The target is a DUF2147 domain-containing protein from Bacteroidota.

Target sequence: MKKIITSIAFMFVCAFAFAQEADDLVGVWEPGHGKARVKIDNIDGKYYGRIVWLKEPNDPETGKPKVDANNPDESMRNVPLRGYRMLKDFEYKGKGVWEEGTIYDPESGNTYSSVITMKDENTLDIRGYVGVKTFGRSDTWRRLKIK

Starting binder: SPLSPDEELERLFRKYAGDEEGNALLGRAFLRVLADPRYANLTREQLERIARIYREFLSPESYEAVLELAREKGREDLVEALEAAR

Co-folded model of the target and the binder:
């Protein structure tokens, strides 16, 4: 009886620690280009990123807020970019790696497979790729300080 | 005349290999080889050429990743060519 209870308690502690590591991704991040800020949240055990700020929030040609004009789905082309979920479905795999998610680029309208690696507390490597990781590009995202 | 699938793949790799902005185009070409019906009936010689293109342009690690994806997609014809070209 004591061995069974001790083993069950150890499994719960390990699962809690794994879930806490996964949430290290939660926060507000700035891509390398500096033109957007993305808030990453945990939703039901998966990670999603929404654009919460744009350096240039309005389309210079129309004077109106930027929309997802290049989306391949015509019904989505008037959805505002601010608030848009451009990171979807990431799952923590341990050791600072989140996989099986996607990244959407509104400039091209393309969606890529993606892997996120935590390089340190305030630095992500985000790779978007097609097929296998070698056919991809990486960008460094930096955590924004509170205040 | 139009290029055969293996000739088009070689042309794309020679034009875009080492060019980070071309990487998505090469990835899409790679996925077409795996899954597009036009690539379902390649000859043994065409498959061997594709394997040599991948061997020439991909790092060993990337070559193995390509081989693993071909296995996952059930493309045993391409798997045989890739294994032979290692």
């Amino acid at each position: 009886m004591k061995k069974i209870i001790t083993s069950i308690a150890f499994m719960f502690v390990c699962a809690f620690a794994f879930a806490q590591e996964a949430d290290d991704l939660v926060g507000v991040w700035e891509p390398g280009h500096g033109k957007a800020r993305v808030k990453i949240d945990n939703i039901d055990g998966k990670y999603y990123g929404r654009i919460v700020w744009l350096k240039e929030p309005n389309d210079p040609e129309t004077g109106k807020p930027k929309v997802d004009a290049n989306n391949p789905d015509e019904s989505m082309r008037n959805v505002p970019l601010r608030g848009y979920r451009m990171l979807k479905d990431f799952e923590y795999k341990g050791k600072g790696v989140w996989e099986e998610g996607t990244i959407y680029d509104p400039e091209s309208g393309n969606t890529y497979s993606s892997v996120i690696t935590m390089k340190d507390e305030n630095t992500l490597d985000i790779r978007g790729y097609v097929g296998v990781k070698t056919f991809g590009r990486s960008d460094t995202w930096r955590r924004l300080k509170i205040k | 005349s139009p290029l055969s699938p293996d000739e088009e793949l070689e042309r794309l790799f020679r034009k875009y290999a080492g060019d980070e902005e071309g990487n998505a185009l090469l990835g899409r070409a790679f996925l077409r080889v795996l899954a597009d019906p036009r690539y379902a009936n390649l000859t043994r010689e065409q498959l061997e050429r594709i394997a040599r293109i991948y061997r020439e342009f991909l790092s060993p690690e990337s070559y193995e990743a390509v081989l693993e994806l071909a296995r996952e997609k059930g493309r045993e014809d391409l798997v045989e060519a890739l294994e032979a070209a290692r």

All structures and effects described here are computed from predictions of the interface, not measured.

The first round makes the edit E20L in a binder loop, where the glutamate lies against the target's R137. Predicted affinity is far lower, and the starting design remains the current lead. The variant cannot be placed reliably on the target. A plausible reason is that an acidic side chain suits the positively charged arginine in a way that leucine cannot.

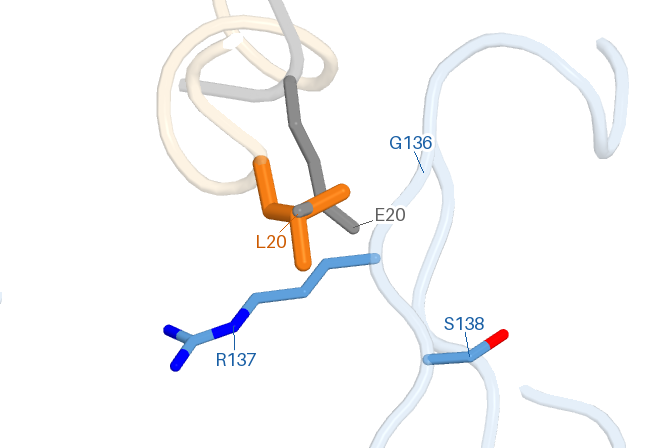
E20L beside target residues G136, R137 and S138, with the old side chain in gray, the new one in orange and the target's residues in blue. Throughout, dashed lines are the polar contacts of just the one model drawn; some don't hold up in repeat predictions, and the text doesn't count them.

L69A shortens a side chain in the binder's fourth helix that rests on the target's loop residues G131 and V132. The edit is predicted to improve binding and is carried forward. Alanine only grazes V132, but the binder's F30, already against the target's F135, now reaches G131 and V132 as well. Removing bulk probably lets this target loop settle against the aromatic ring.

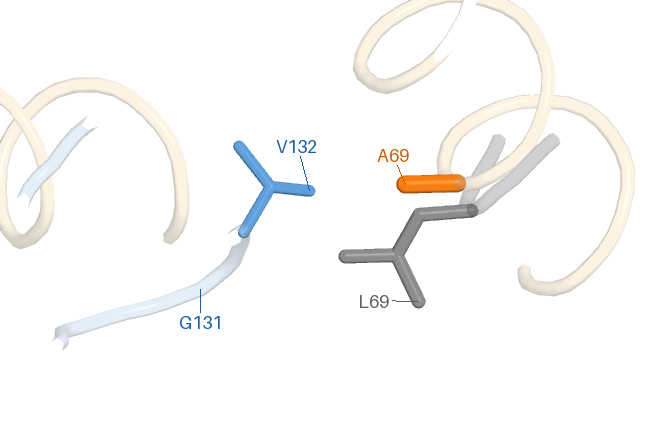
L69A with the target's G131 and V132.

In the binder's second helix, L26V alters a leucine that contacts the target's F135. The variant is predicted to bind far worse than the current lead, and no dependable model of the complex emerges. Valine is still hydrophobic, but it is shorter and branches close to the backbone, so it may fall short of the ring or sit less comfortably in the helix.

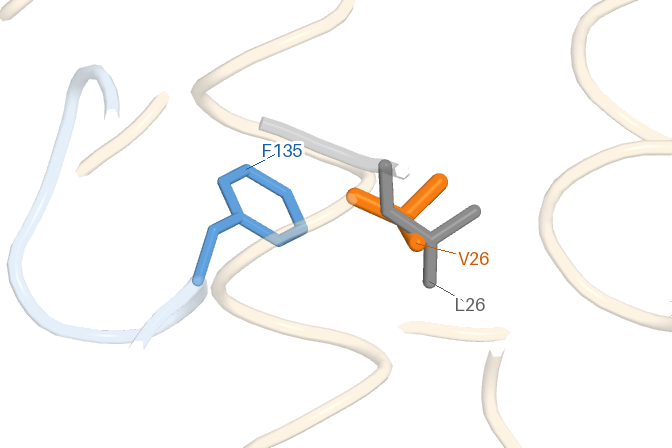
L26V laid onto the earlier design's pose, next to the target's F135.

One turn along that helix, F30M replaces the ring that meets the target's G131, V132 and F135. Predicted binding is greatly reduced, so F30 stays. The binding arrangement becomes uncertain, which suggests that a flexible methionine cannot stand in for a broad, rigid surface against this loop.

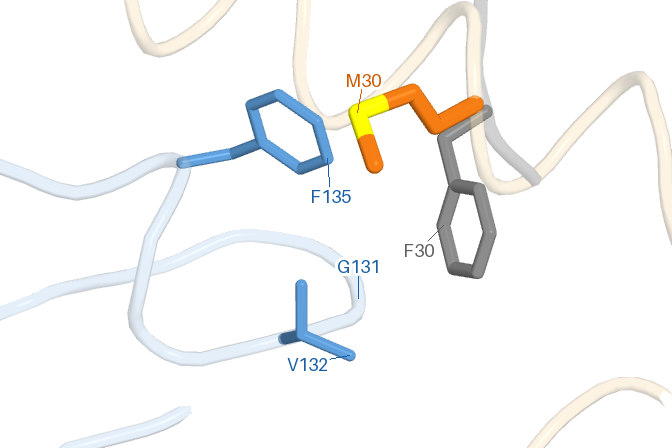
F30M overlaid on the earlier pose, with target residues G131, V132 and F135.

R28F, also in the second helix, changes an arginine that lightly brushes the target's N110, Y112 and V130. Predicted binding is essentially unchanged, and the edit is not kept. The phenylalanine does make closer contact with V130, but that apparently does no more than offset whatever the arginine provides.

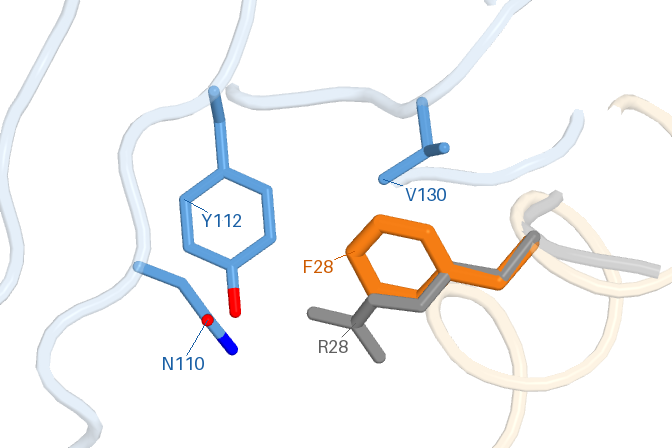
R28F near the target's N110, Y112 and V130.

The next round tries L58M, at a binder loop residue that leans on the target's F135. This edit is predicted to impair binding, and leucine is retained. Methionine touches the same ring, so the contacts alone do not explain the loss. Leucine's branched, less mobile side chain may simply fit more snugly.

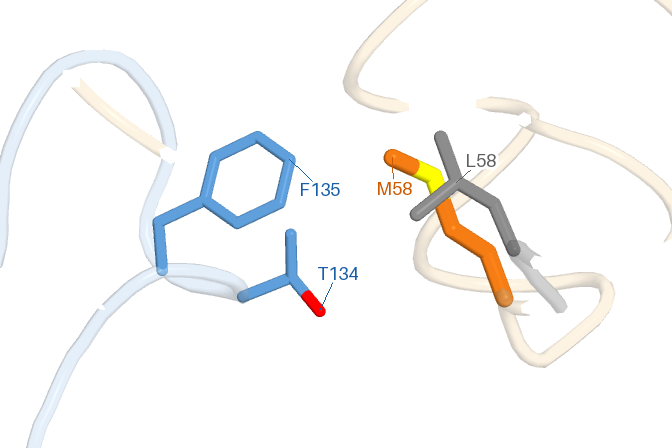
L58M alongside target residues T134 and F135.

E20S puts a small polar residue in place of the binder glutamate that adjoins the target's R137. It is predicted to be very harmful and is dropped. As with leucine, there is no trustworthy bound structure. Polarity alone seems insufficient here, since serine offers neither the charge nor the reach of glutamate.

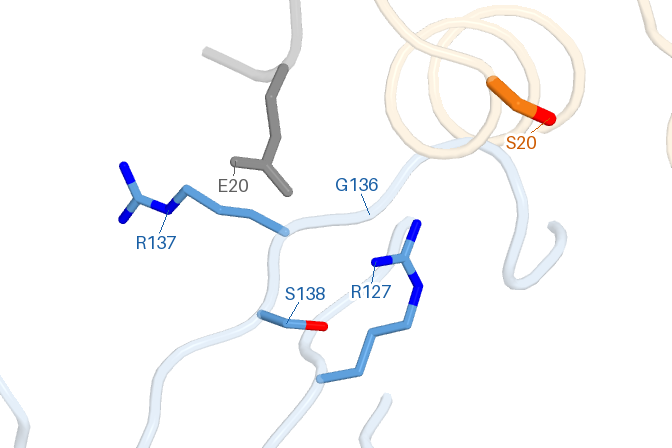
E20S superimposed on the earlier pose, with the target's R127, G136, R137 and S138.

The neighboring binder glutamate, in the second helix, forms a salt bridge with the target's R137, and E21Y exchanges it for an aromatic residue. The edit is predicted to be harmless but brings no gain, leaving the current lead as it is. Tyrosine lies against R137, while the binder's E20 acquires a hydrogen bond to the backbone of the target's S138. These contacts may compensate for the salt bridge, or the bridge may contribute little to begin with.

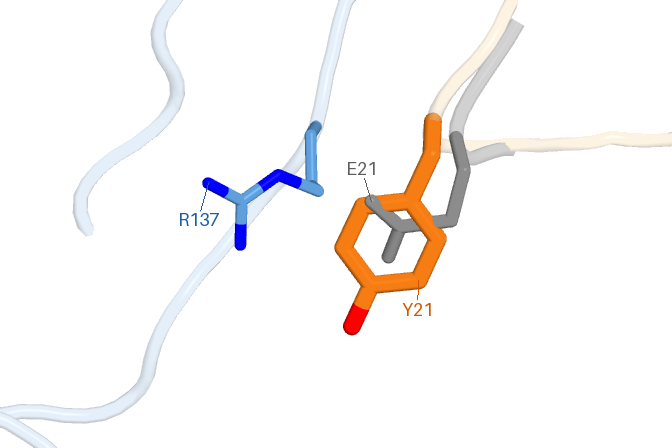
E21Y and the target's R137.

A24R introduces a long, charged side chain into the second helix, where alanine makes only glancing contact with the target's Y112, V130 and F135. Predicted affinity is much lower, and the edit is set aside. The complex is too uncertain for its contacts to be read. A positive charge is probably costly among these largely nonpolar residues, especially with the target's R137 nearby.

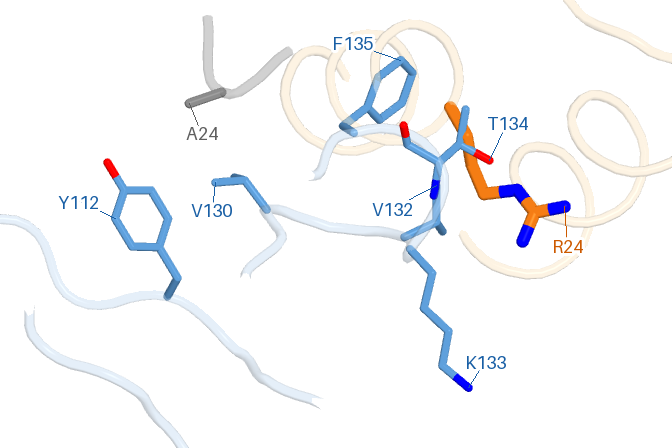
A24R laid onto the earlier pose, with target residues including Y112, V130 and F135.

A24S adds just a hydroxyl group to the same alanine, at the fringe of the target's Y112, V130 and F135. This variant too is predicted to bind far worse than the current lead, with no well-defined placement. The shared result points toward polarity as the difficulty, because a hydroxyl shielded from water is unfavorable unless it finds a partner. Serine also supports a helix less well than alanine does.

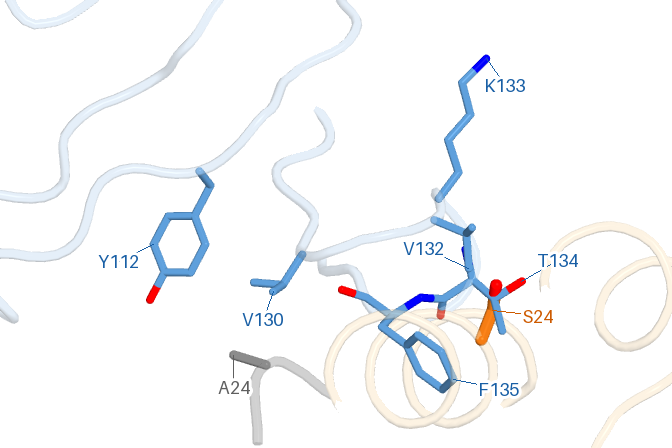
A24S overlaid on the earlier pose, near the target's Y112, V130 and F135.

In the binder's fourth helix, S62E replaces a serine that nestles against the target's T134 and forms a hydrogen bond with it. The edit is predicted to impair binding severely, so serine stays. No reliable complex is obtained. Glutamate is likely too long for this close approach, and its charged carboxylate cannot donate a hydrogen bond as a hydroxyl can.

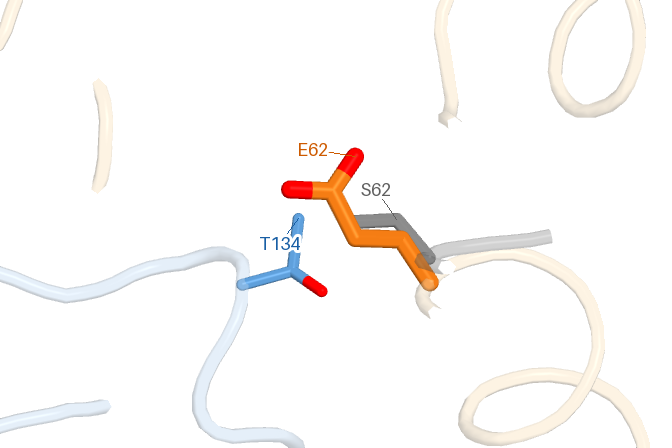
S62E next to the target's T134.

R28Y returns to the binder arginine that skims the target's N110, Y112 and V130. Predicted affinity is higher, and the current lead becomes R28Y+L69A. The tyrosine ring rests on V130. Phenylalanine makes the same contact without a predicted benefit, so the hydroxyl appears to matter. No hydrogen bond to the target accounts for this, though a polar tip may suit a partly exposed site.

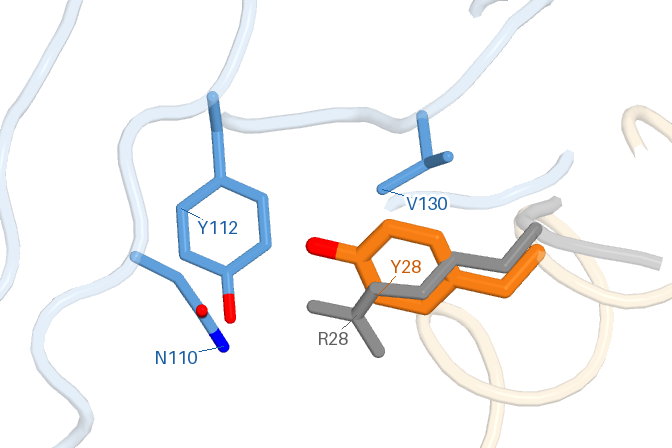
R28Y with target residues N110, Y112 and V130.

With E20V, a compact hydrophobic residue takes the place of the binder's loop glutamate beside the target's R137. Predicted binding is sharply reduced, and E20 is kept. Once more the binder has no clear position on the target. Leucine, serine and valine differ in size and polarity but all lack a negative charge, which makes electrostatic attraction a reasonable explanation, even though E20 is not modelled in a salt bridge.

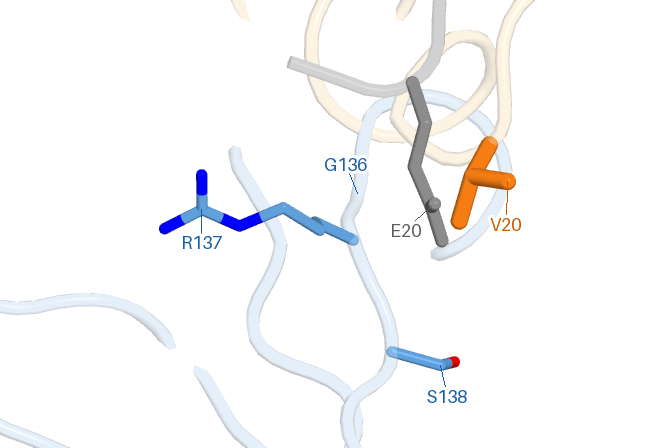
E20V superimposed on the earlier pose, beside the target's G136, R137 and S138.

F30Y adds a hydroxyl to the binder ring that contacts the target's G131, V132 and F135. The variant is predicted to bind worse and is not adopted. Tyrosine keeps those contacts, but the binder's V66 loses its own contact with F135. The hydroxyl may disturb the close packing around that target residue. The penalty is milder than for methionine, consistent with a need for an aromatic ring, preferably a wholly nonpolar one.

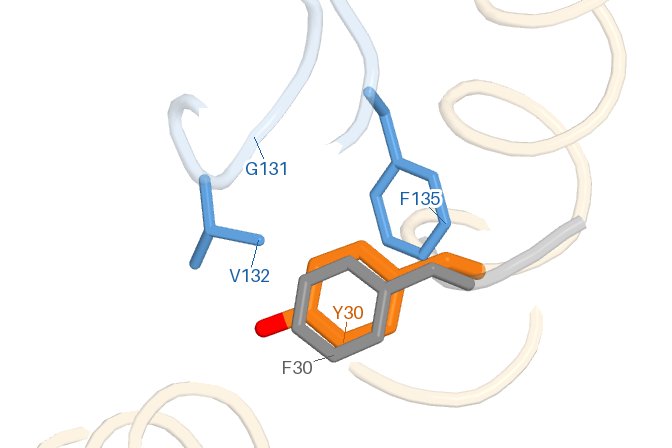
F30Y among the target's G131, V132 and F135.

L31Q places an amide in the second helix, where leucine covers the target's V130 and G131. The edit is predicted to be very harmful, and the current lead stands. Glutamine still meets V130 but no longer lies against G131. Glycine has no side chain and allows a close approach to the backbone, so this patch is probably better covered by a hydrocarbon than by an amide that must shed water.

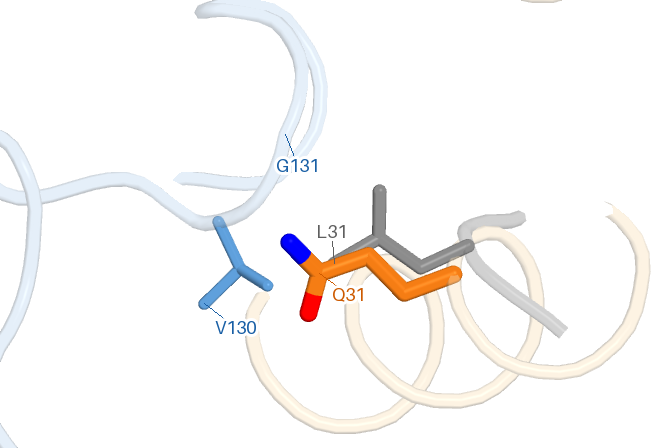
L31Q with target residues V130 and G131.

L31A trims the same leucine, over the target's V130 and G131, to a methyl group. Predicted affinity is again far lower than that of the current lead, and here the bound arrangement cannot be defined. Together with the glutamine result, this suggests that position 31 needs both nonpolar character and enough bulk to reach the target.

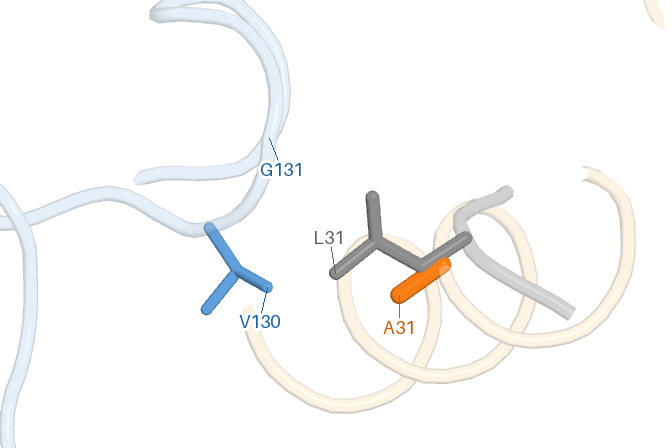
L31A beside the target's V130 and G131.

Y28I swaps the binder tyrosine resting on the target's V130 for a branched aliphatic residue. Predicted binding is reduced, so tyrosine remains. Isoleucine scarcely reaches V130, which implies that hydrophobicity is of little use here without a suitable shape.

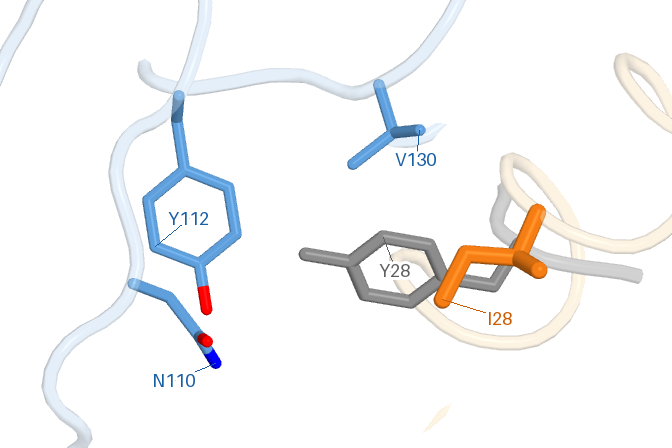
Y28I near target residues N110, Y112 and V130.

A24L enlarges the binder alanine that sits just within reach of the target's Y112, V130 and F135. The edit is predicted to be helpful, and the current lead is now A24L+R28Y+L69A. Leucine fits against Y112, Y129 and G136, all in the target's strands, and probably fills space that alanine leaves empty. The site evidently has room for a larger side chain, supporting the view that arginine and serine suffer mainly from their polarity.

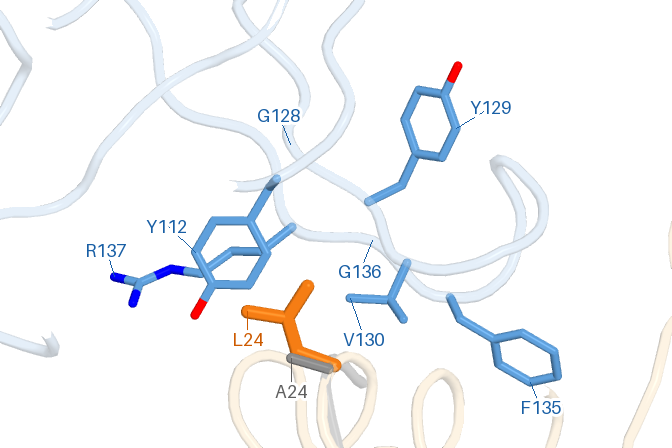
A24L with surrounding target residues, including Y112, Y129, V130, F135 and G136.

Y28L substitutes leucine for the binder tyrosine that lies on the target's V130. The variant is predicted to bind worse than the current lead and is discarded. Leucine preserves the V130 contact, so touching that residue cannot by itself explain the ranking. Across the residues tried at position 28, the advantage seems to come from combining a ring with a hydroxyl.

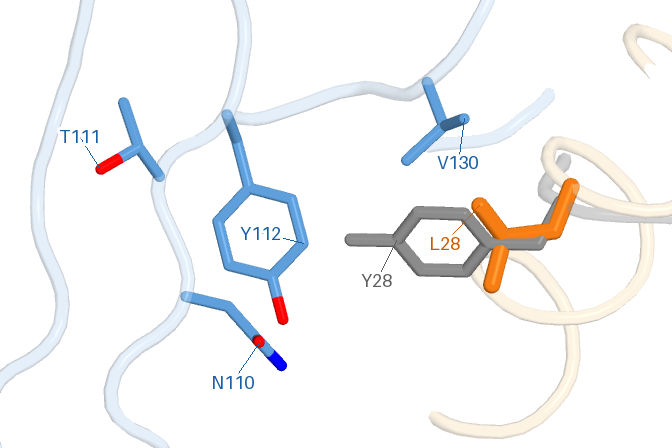
Y28L alongside the target's N110, T111, Y112 and V130.

The best design of the series is A24L+R28Y+L69A. It is predicted to bind far better than the starting binder, and its interface is modelled with confidence.

Final binder: SPLSPDEELERLFRKYAGDEEGNLLLGYAFLRVLADPRYANLTREQLERIARIYREFLSPESYEAVLEAAREKGREDLVEALEAAR

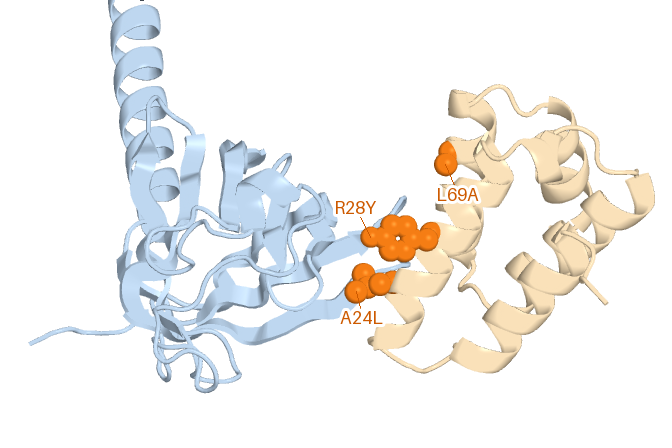
The whole final complex, with the target in pale blue, the binder in pale orange and the side chains changed by A24L+R28Y+L69A as orange spheres.

For this target, the predictions favor a closely fitted nonpolar surface around the stretch from V130 to G136. The target's F135 is the center, surrounded by the binder's F13, N23, L26, F30, L58 and V66. Shape appears to matter as much as hydrophobicity: leucine is preferred to valine at binder position 26 and to methionine at 58, and phenylalanine to tyrosine or methionine at 30. Leucine is also favored at 31, over the target's V130 and G131, and at 24, against its Y112, Y129 and G136. Tyrosine is the best residue tried at 28, while a small alanine at 69 seems to let F30 meet the target's loop.

Polar features complete the site. The binder's N23 forms hydrogen bonds to the backbone of the target's T134 and G136, although no edit tests its importance. The predictions favor serine at 62 for its bond to the target's T134, and glutamate at 20 beside the target's R137, whereas the salt bridge from E21 can be traded for a tyrosine contact. They argue against removing the charge at 20, placing polar side chains at 24 or 31, shortening the leucines at 26 or 31, and putting a long acidic residue at 62.